A binder at this site on ferrous iron transport protein A faced a mixed chemical problem. It had to cover exposed methionine, valine and leucine side chains while accommodating a nearby glutamate and arginine, charges that are costly to take out of water.

The target sequence was: MRLCEVEPGRSVRVKRITGGPVGRFMEMGLLPGTEVKVVKRAPLGDPIEVIVRGYRLSLRLEEAKYLEVE

The starting nanobody (VHH) was: QVQLQESGGGLEQPGGSLRLSCATSGVDYDRTYVGWYRQAPGKQRELVATFGKDDVRIYADFVEGRFTISRDNAKNTVYLQMNGLRPEDTAVYYCHALDNDQSRPRPLQYWGQGTQVTVSS

A model of the two together, with the target as the first chain:
């Protein structure tokens, strides 16, 4: 399952980074084993807001698709 | 204190090979990714490869099997074996440590001083 597919209100854990701006994902703490809670989607469905390690982060669906989660 | 010391850069022909070394000190390998970024003139720095907990290896797409990252735990050294070098691989290569300290909102980053890799025809 990809992070872009997660319904708001769910918490998931990053399994692996499959591509995209890998360095930026790592610098933001989106690393294998990290818990991510999907808080909401913007009214147009993009971007999504997540909580990672206690802080809020906005991700476009185009970015979130590179994060495999479980 | 984290210290990162690169070596192994130099001049090479297209199709040639280089091995970069990054000697580390003060690094907790159980939570820290150690690897390489590169920066060519006029370009933003970019991840090349990194090595993390449980022998996780992550490569940028442009590497396409040409480079191999490895770690010698006894020597506290991370290596980048670069094969099939191309002129577009010309850049300063920086050792990079990303400490995934979960007590912080974001990982801490540390950088080496850089080693020049030049690939010419």
């Amino acid at each position: 399952m990809r992070l872009c597919e997660v319904e708001p209100g769910r918490s998931v854990r990053v399994k692996r980074i499959t591509g995209g701006p890998v360095g930026r994902f790592m610098e933001m703490g989106l690393l294998p084993g990290t818990e991510v809670k999907v808080v909401k989607r913007a009214p147009l469905g993009d971007p999504i807001e997540v909580i990672v390690r206690g802080y809020r982060l906005s991700l476009r669906l185009e970015e979130a698709k590179y994060l495999e989660v479980e | 204190q984290v210290q990162l010391q690169e070596s192994g850069g130099g001049l090479e022909q297209p199709g040639g090979s280089l091995r970069l070394s990054c000697a580390t000190s003060g690094v907790d390998y159980d939570r820290t990714y150690v690897g390489w970024y590169r920066q060519a003139p006029g370009k933003q720095r970019e991840l090349v490869a990194t090595f993390g907990k449980d022998d996780v290896r992550i490569y940028a797409d442009f590497v396409e099997g040409r480079f191999t990252i490895s770690r010698d735990n006894a020597k506290n050294t991370v290596y980048l074996q670069m094969n099939g070098l191309r002129p577009e691989d010309t850049a300063v290569y920086y050792c990079h440590a990303l400490d995934n300290d979960q007590s912080r909102p974001r990982p801490l980053q540390y950088w080496g001083q850089g080693t020049q890799v030049t690939v010419s025809s």

Residues were numbered sequentially along each chain, without an antibody numbering scheme. All structures and binding outcomes were computer predictions, and none was measured.

At the start, the nanobody's L47, T50, I58, L98 and Q109 lay against a target helix carrying V22, G23, M26 and E27, and its framework Y37 hydrogen-bonded to E27. Much of CDR3 ran past target G29, L31, R53 and Y55. Each trial altered the best design so far, called the incumbent, and was compared with it.

## Trial 1: N100I

Binder N100, in CDR3, rested against target L31 and hydrogen-bonded to target R53. Replacing it with isoleucine gave a large predicted loss. The mutant could not be placed reliably on the target, so its contacts were unknown. Isoleucine has no polar side-chain group, and depriving the arginine of a partner was one possible cause.

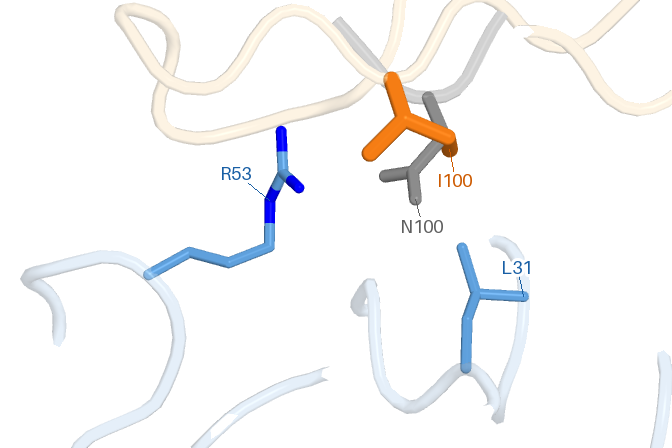
N100I beside target L31 and R53, with the old side chain gray, the new one orange and target residues blue. Each close-up shows one of several predicted models, with close polar atoms joined by dashes; the description keeps to bonds found in a majority of the models.

## Trial 2: I58Y

In CDR2, binder I58, which touched target M26, became tyrosine. The mutation was predicted to boost binding and entered the incumbent. Y58 lay against target I17 and V22 instead, suggesting that the longer aromatic side chain reached a hydrophobic patch that isoleucine had missed.

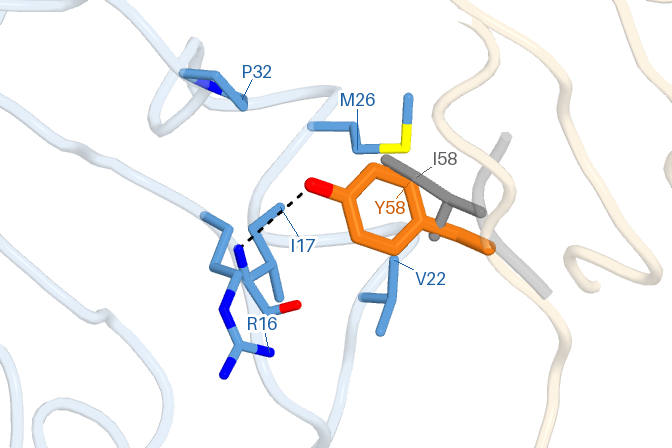
I58Y with target I17, V22 and M26.

## Trial 3: R106P

Proline replaced binder R106, a CDR3 residue that leaned on target Y55. This was expected to hurt, and arginine stayed. P106 only grazed target E27, R53 and Y55, although binder Q102 gained contact with target T34. Proline probably lacked the reach to cover Y55 and may also have constrained the loop.

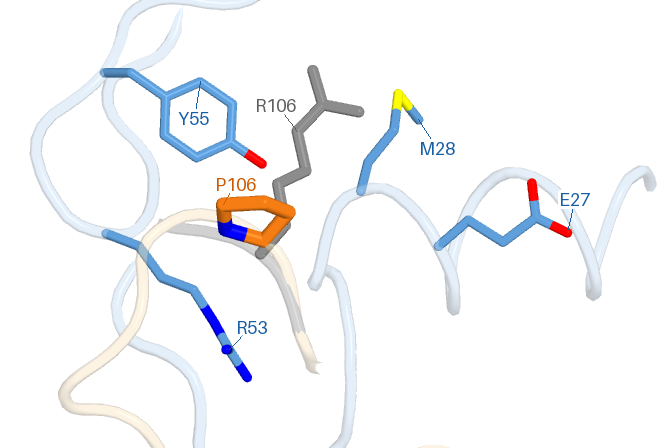
R106P with target E27, M28, R53 and Y55.

## Trial 4: R106Y

The same arginine beside target Y55 was changed to tyrosine. Predicted binding was essentially unchanged, so the incumbent stood. Y106 contacted both M28 and Y55 on the target. The positive charge therefore seemed dispensable, and the extra contact brought no evident benefit.

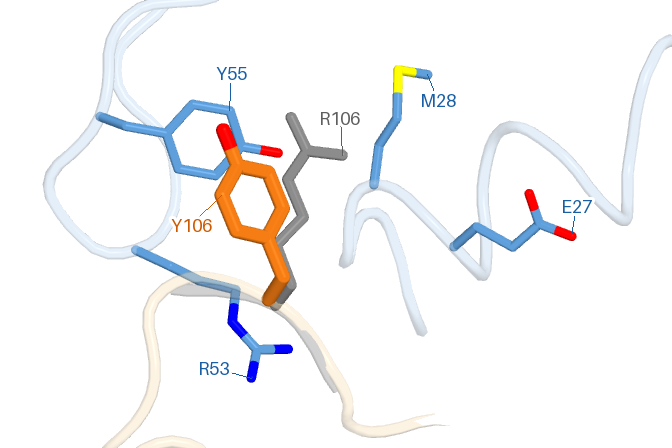
R106Y with target E27, M28, R53 and Y55.

## Trial 5: R106W

Tryptophan next took the place of binder R106 against target Y55. The result was expected to be a weaker binder and was set aside. W106 still met Y55, so the contacts did not explain the loss. Since tyrosine had been tolerated, the larger double ring may have been harder to accommodate.

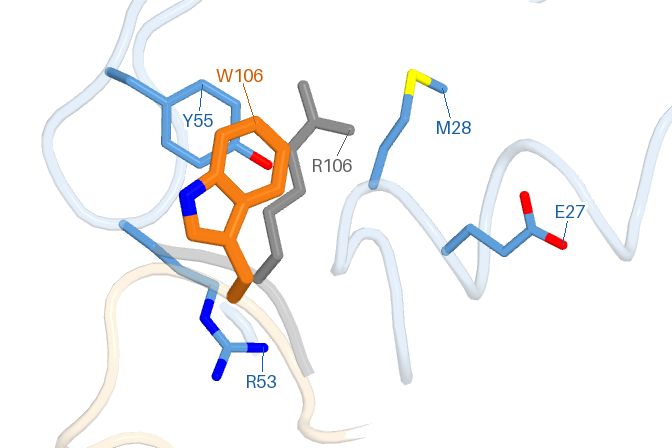
R106W with target E27, M28, R53 and Y55.

## Trial 6: Y58F

This mutation removed only the hydroxyl from binder Y58, which covered target I17 and V22. It was predicted to diminish binding, and tyrosine was retained. F58 kept both contacts, while binder L47 lost touch with target G23. The hydroxyl apparently contributed something beyond the ring's packing, perhaps a polar interaction that steadied this edge of the interface.

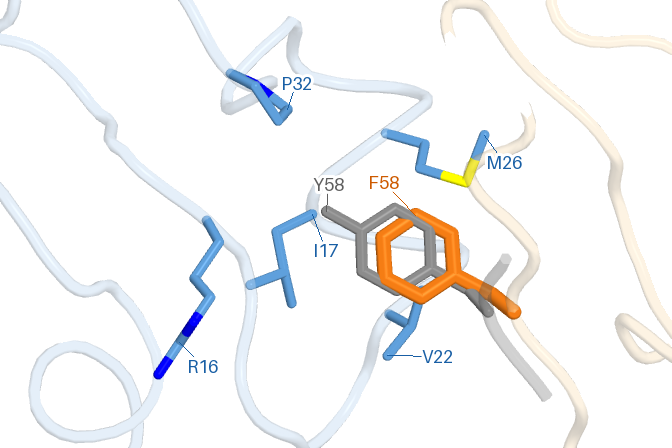
Y58F with target I17, V22 and M26.

## Trial 7: Y33N

Binder Y33, in CDR1, spanned target M26 and L31 before being changed to asparagine. The predicted loss was large, and the mutation was discarded. N33 scarcely reached either residue, and binder L47 again left target G23. A short polar amide was probably a poor cover for two hydrophobic side chains.

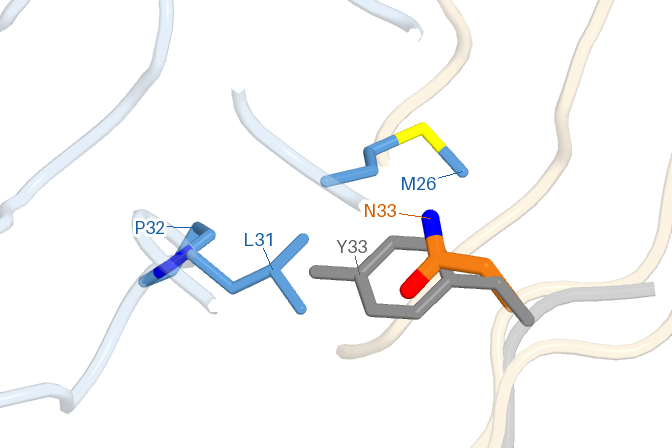
Y33N with target M26, L31 and P32.

## Trial 8: P107Y

Tyrosine replaced binder P107, which sat against target G29 and R53. This was expected to hurt badly, so proline remained. Y107 contacted target E27 and G29 and hydrogen-bonded to the E27 backbone, but the packing on R53 disappeared, as did the bond from binder Y37 to E27. The bulky ring seemed to make its new bond at the expense of existing interactions.

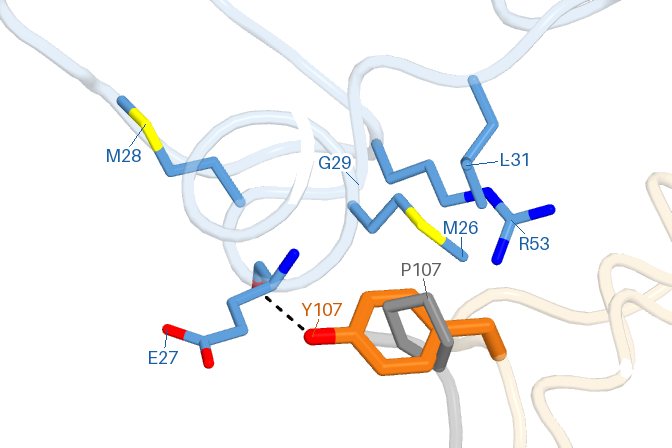
P107Y with target E27, G29 and R53.

## Trial 9: N100M

Binder N100, the neighbour of target L31 and hydrogen-bond partner of target R53, became methionine. The design was expected to be a far weaker binder and was dropped. M100 touched target G29 and L31, with a backbone hydrogen bond to R53. Binder L47 gained target M26 and binder Y58 gained target P32, but binder Y37 and Q102 lost their hydrogen bonds to target E27 and T34, respectively. Added nonpolar contact apparently could not replace the polar interactions.

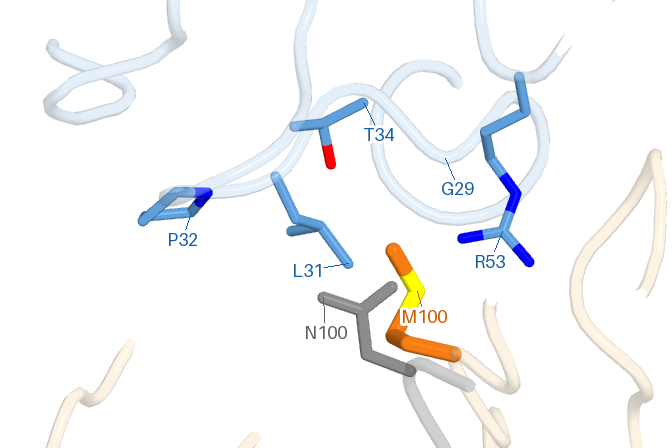
N100M with target G29, L31 and R53.

## Trial 10: N100D and R104L

Two CDR3 residues changed together. N100, which met target L31 and hydrogen-bonded to target R53, became aspartate, and R104, which had a backbone hydrogen bond to R53, became leucine. The pair gave a predicted gain, and both were carried forward.

D100 kept the L31 contact and formed a salt bridge with R53, while L104 preserved the backbone bond. Aspartate offered a complementary charge in nearly the shape of asparagine, and leucine removed a positive charge near the target arginine. Either could have helped, and the trial did not separate them.

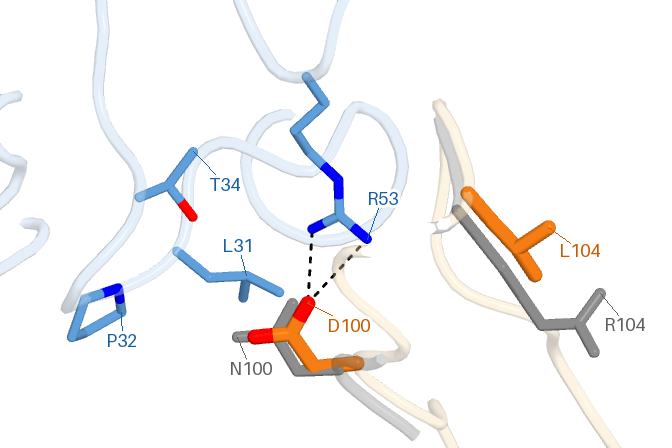
N100D and R104L with target L31, P32, T34 and R53.

## Trial 11: Y33G and L104F

Glycine replaced binder Y33 over target M26 and L31, and phenylalanine replaced binder L104, backbone-bonded to target R53. Together they were predicted to diminish binding sharply, and neither was kept. F104 held the backbone bond, but G33 made no lasting contact. Binder K53 gained a hydrogen bond to the target P32 backbone, while binder Y58 and Q102 lost those they had made in the incumbent to the target I17 backbone and T34. Given Y33N, the missing ring was the likelier cause, though F104 could have contributed.

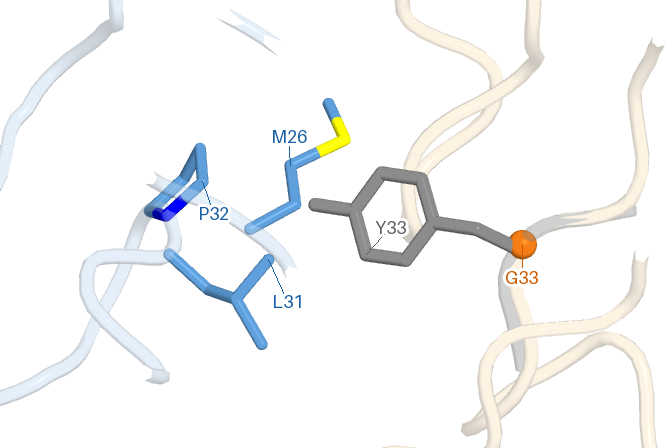
Y33G with target M26, L31 and P32.

## Trial 12: R106K

Binder R106, which by now only brushed target E27, M28, R53 and Y55, was changed to lysine. This was expected neither to help nor to hurt, and arginine stayed. K106 settled against M28 and Y55, much as tyrosine had, again suggesting that closer packing here offered little.

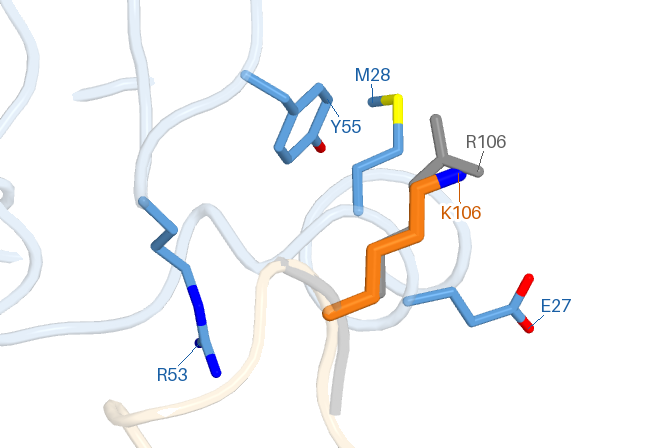
R106K with target E27, M28, R53 and Y55.

## Trial 13: T50L and D100A

Binder T50, on target M26, became leucine, while binder D100, on target L31 and salt-bridged to target R53, became alanine. The combination was a predicted loss and was rejected. L50 still touched M26, but A100 made only glancing contacts. Binder Y33 also lost target L31, binder L47 lost target G23, and binder Y58 lost its bond to the target I17 backbone. Removing the salt bridge was a plausible cause, but so was crowding by the larger leucine.

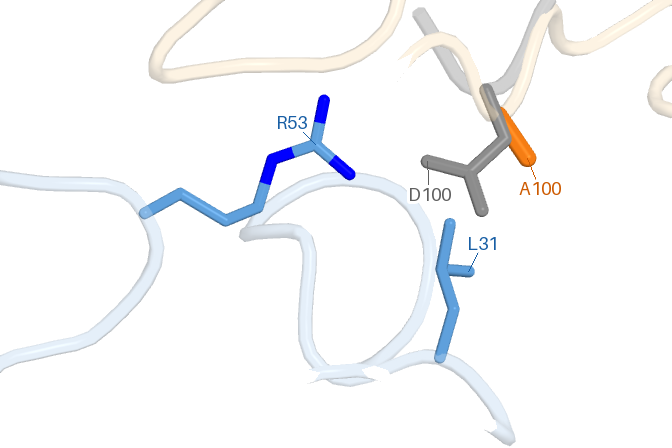
D100A with target L31 and R53.

## Trial 14: V34L

Binder V34, in CDR1, had no persistent contact with the target and was changed to leucine. The mutation was expected to help and joined the incumbent. L34 made no lasting contact either, but binder K53 now rested on target P32. The effect was presumably indirect, with the larger side chain perhaps adjusting how the nanobody's core supported its loops.

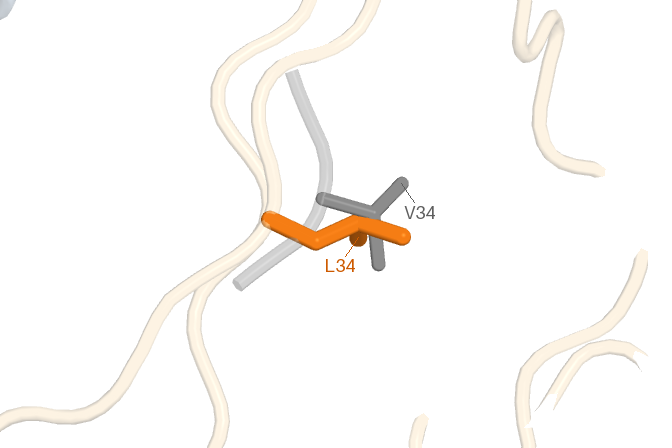
V34L, with no target residue close enough to be drawn.

## Trial 15: D101F

Phenylalanine replaced binder D101, which made a backbone hydrogen bond with target R53. This was predicted to diminish binding, so aspartate remained. The bond survived, leaving the loss unexplained by contacts. A negative charge near the arginine may have been useful, or the ring may have suited the loop poorly.

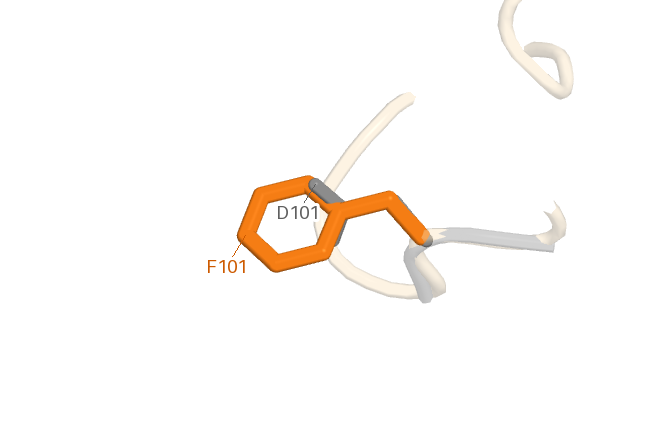
D101F, with no target residue near enough to be shown.

## Trial 16: Y58L and P105V

Leucine replaced binder Y58, which covered target I17 and V22 and hydrogen-bonded to the I17 backbone. Valine replaced binder P105, which lay on target Y55 and had a backbone bond to target R53. The design was expected to be a much weaker binder and was not kept. L58 retained only V22, whereas V105 kept both interactions. Losing I17 offered a visible explanation, but losing proline's rigidity could also have mattered.

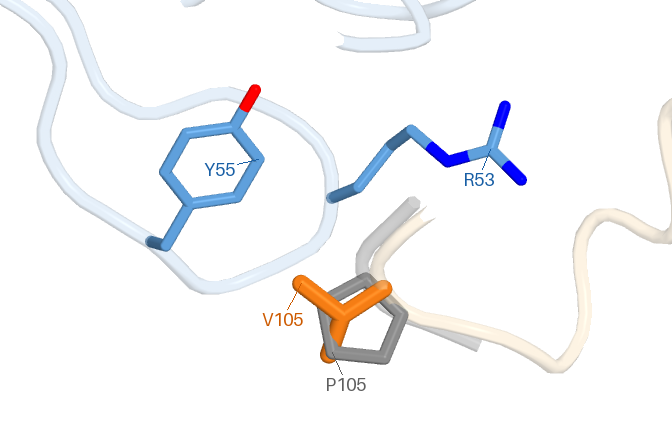
P105V with target R53 and Y55.

## Trial 17: P105W

Binder P105, against target Y55 and backbone-bonded to target R53, was changed on its own to tryptophan. A large predicted loss left the incumbent in place. W105 only skimmed those residues, and the backbone bond was gone. The compact proline ring probably held the loop in a close fit that tryptophan could not reproduce.

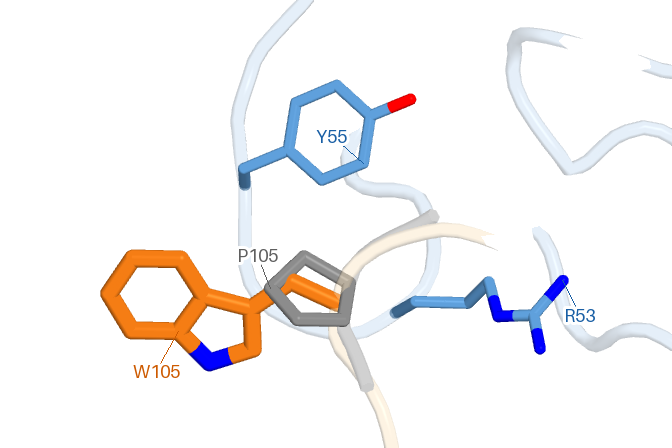
P105W with target R53 and Y55.

## What the target favored

The best design carried V34L, I58Y, N100D and R104L. Its interface was modelled with confidence, and it was expected to be a far stronger binder than the starting nanobody.

Its sequence was: QVQLQESGGGLEQPGGSLRLSCATSGVDYDRTYLGWYRQAPGKQRELVATFGKDDVRYYADFVEGRFTISRDNAKNTVYLQMNGLRPEDTAVYYCHALDDDQSLPRPLQYWGQGTQVTVSS

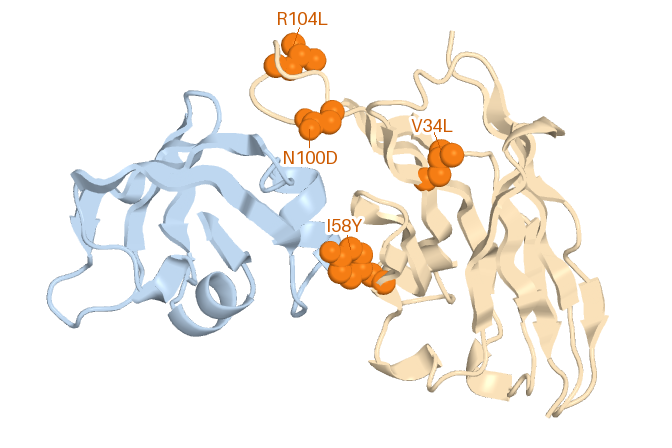
The final complex, with the target pale blue, the binder pale orange and side chains that differ from the start as orange spheres.

The predictions favored aromatic cover for the target's hydrophobic surface: binder Y33 over target M26 and L31, and binder Y58, hydroxyl included, against target I17 and V22. Around target R53 they favored a small polar residue at binder position 100, with aspartate best when accompanied by L104, together with D101 and the prolines at 105 and 107. Binder L34 seemed to help indirectly. Binder position 106 accepted arginine, lysine or tyrosine, but fared worse with proline or tryptophan.

The predictions argued against shrinking binder Y33 or Y58, placing hydrophobic residues at 100 or 101, and exchanging either proline for a large aromatic. The hydrogen bond from binder Y37 to target E27 also looked worth preserving, although Y37 itself was never mutated: both designs seen to lose that bond fared far worse despite gaining other contacts.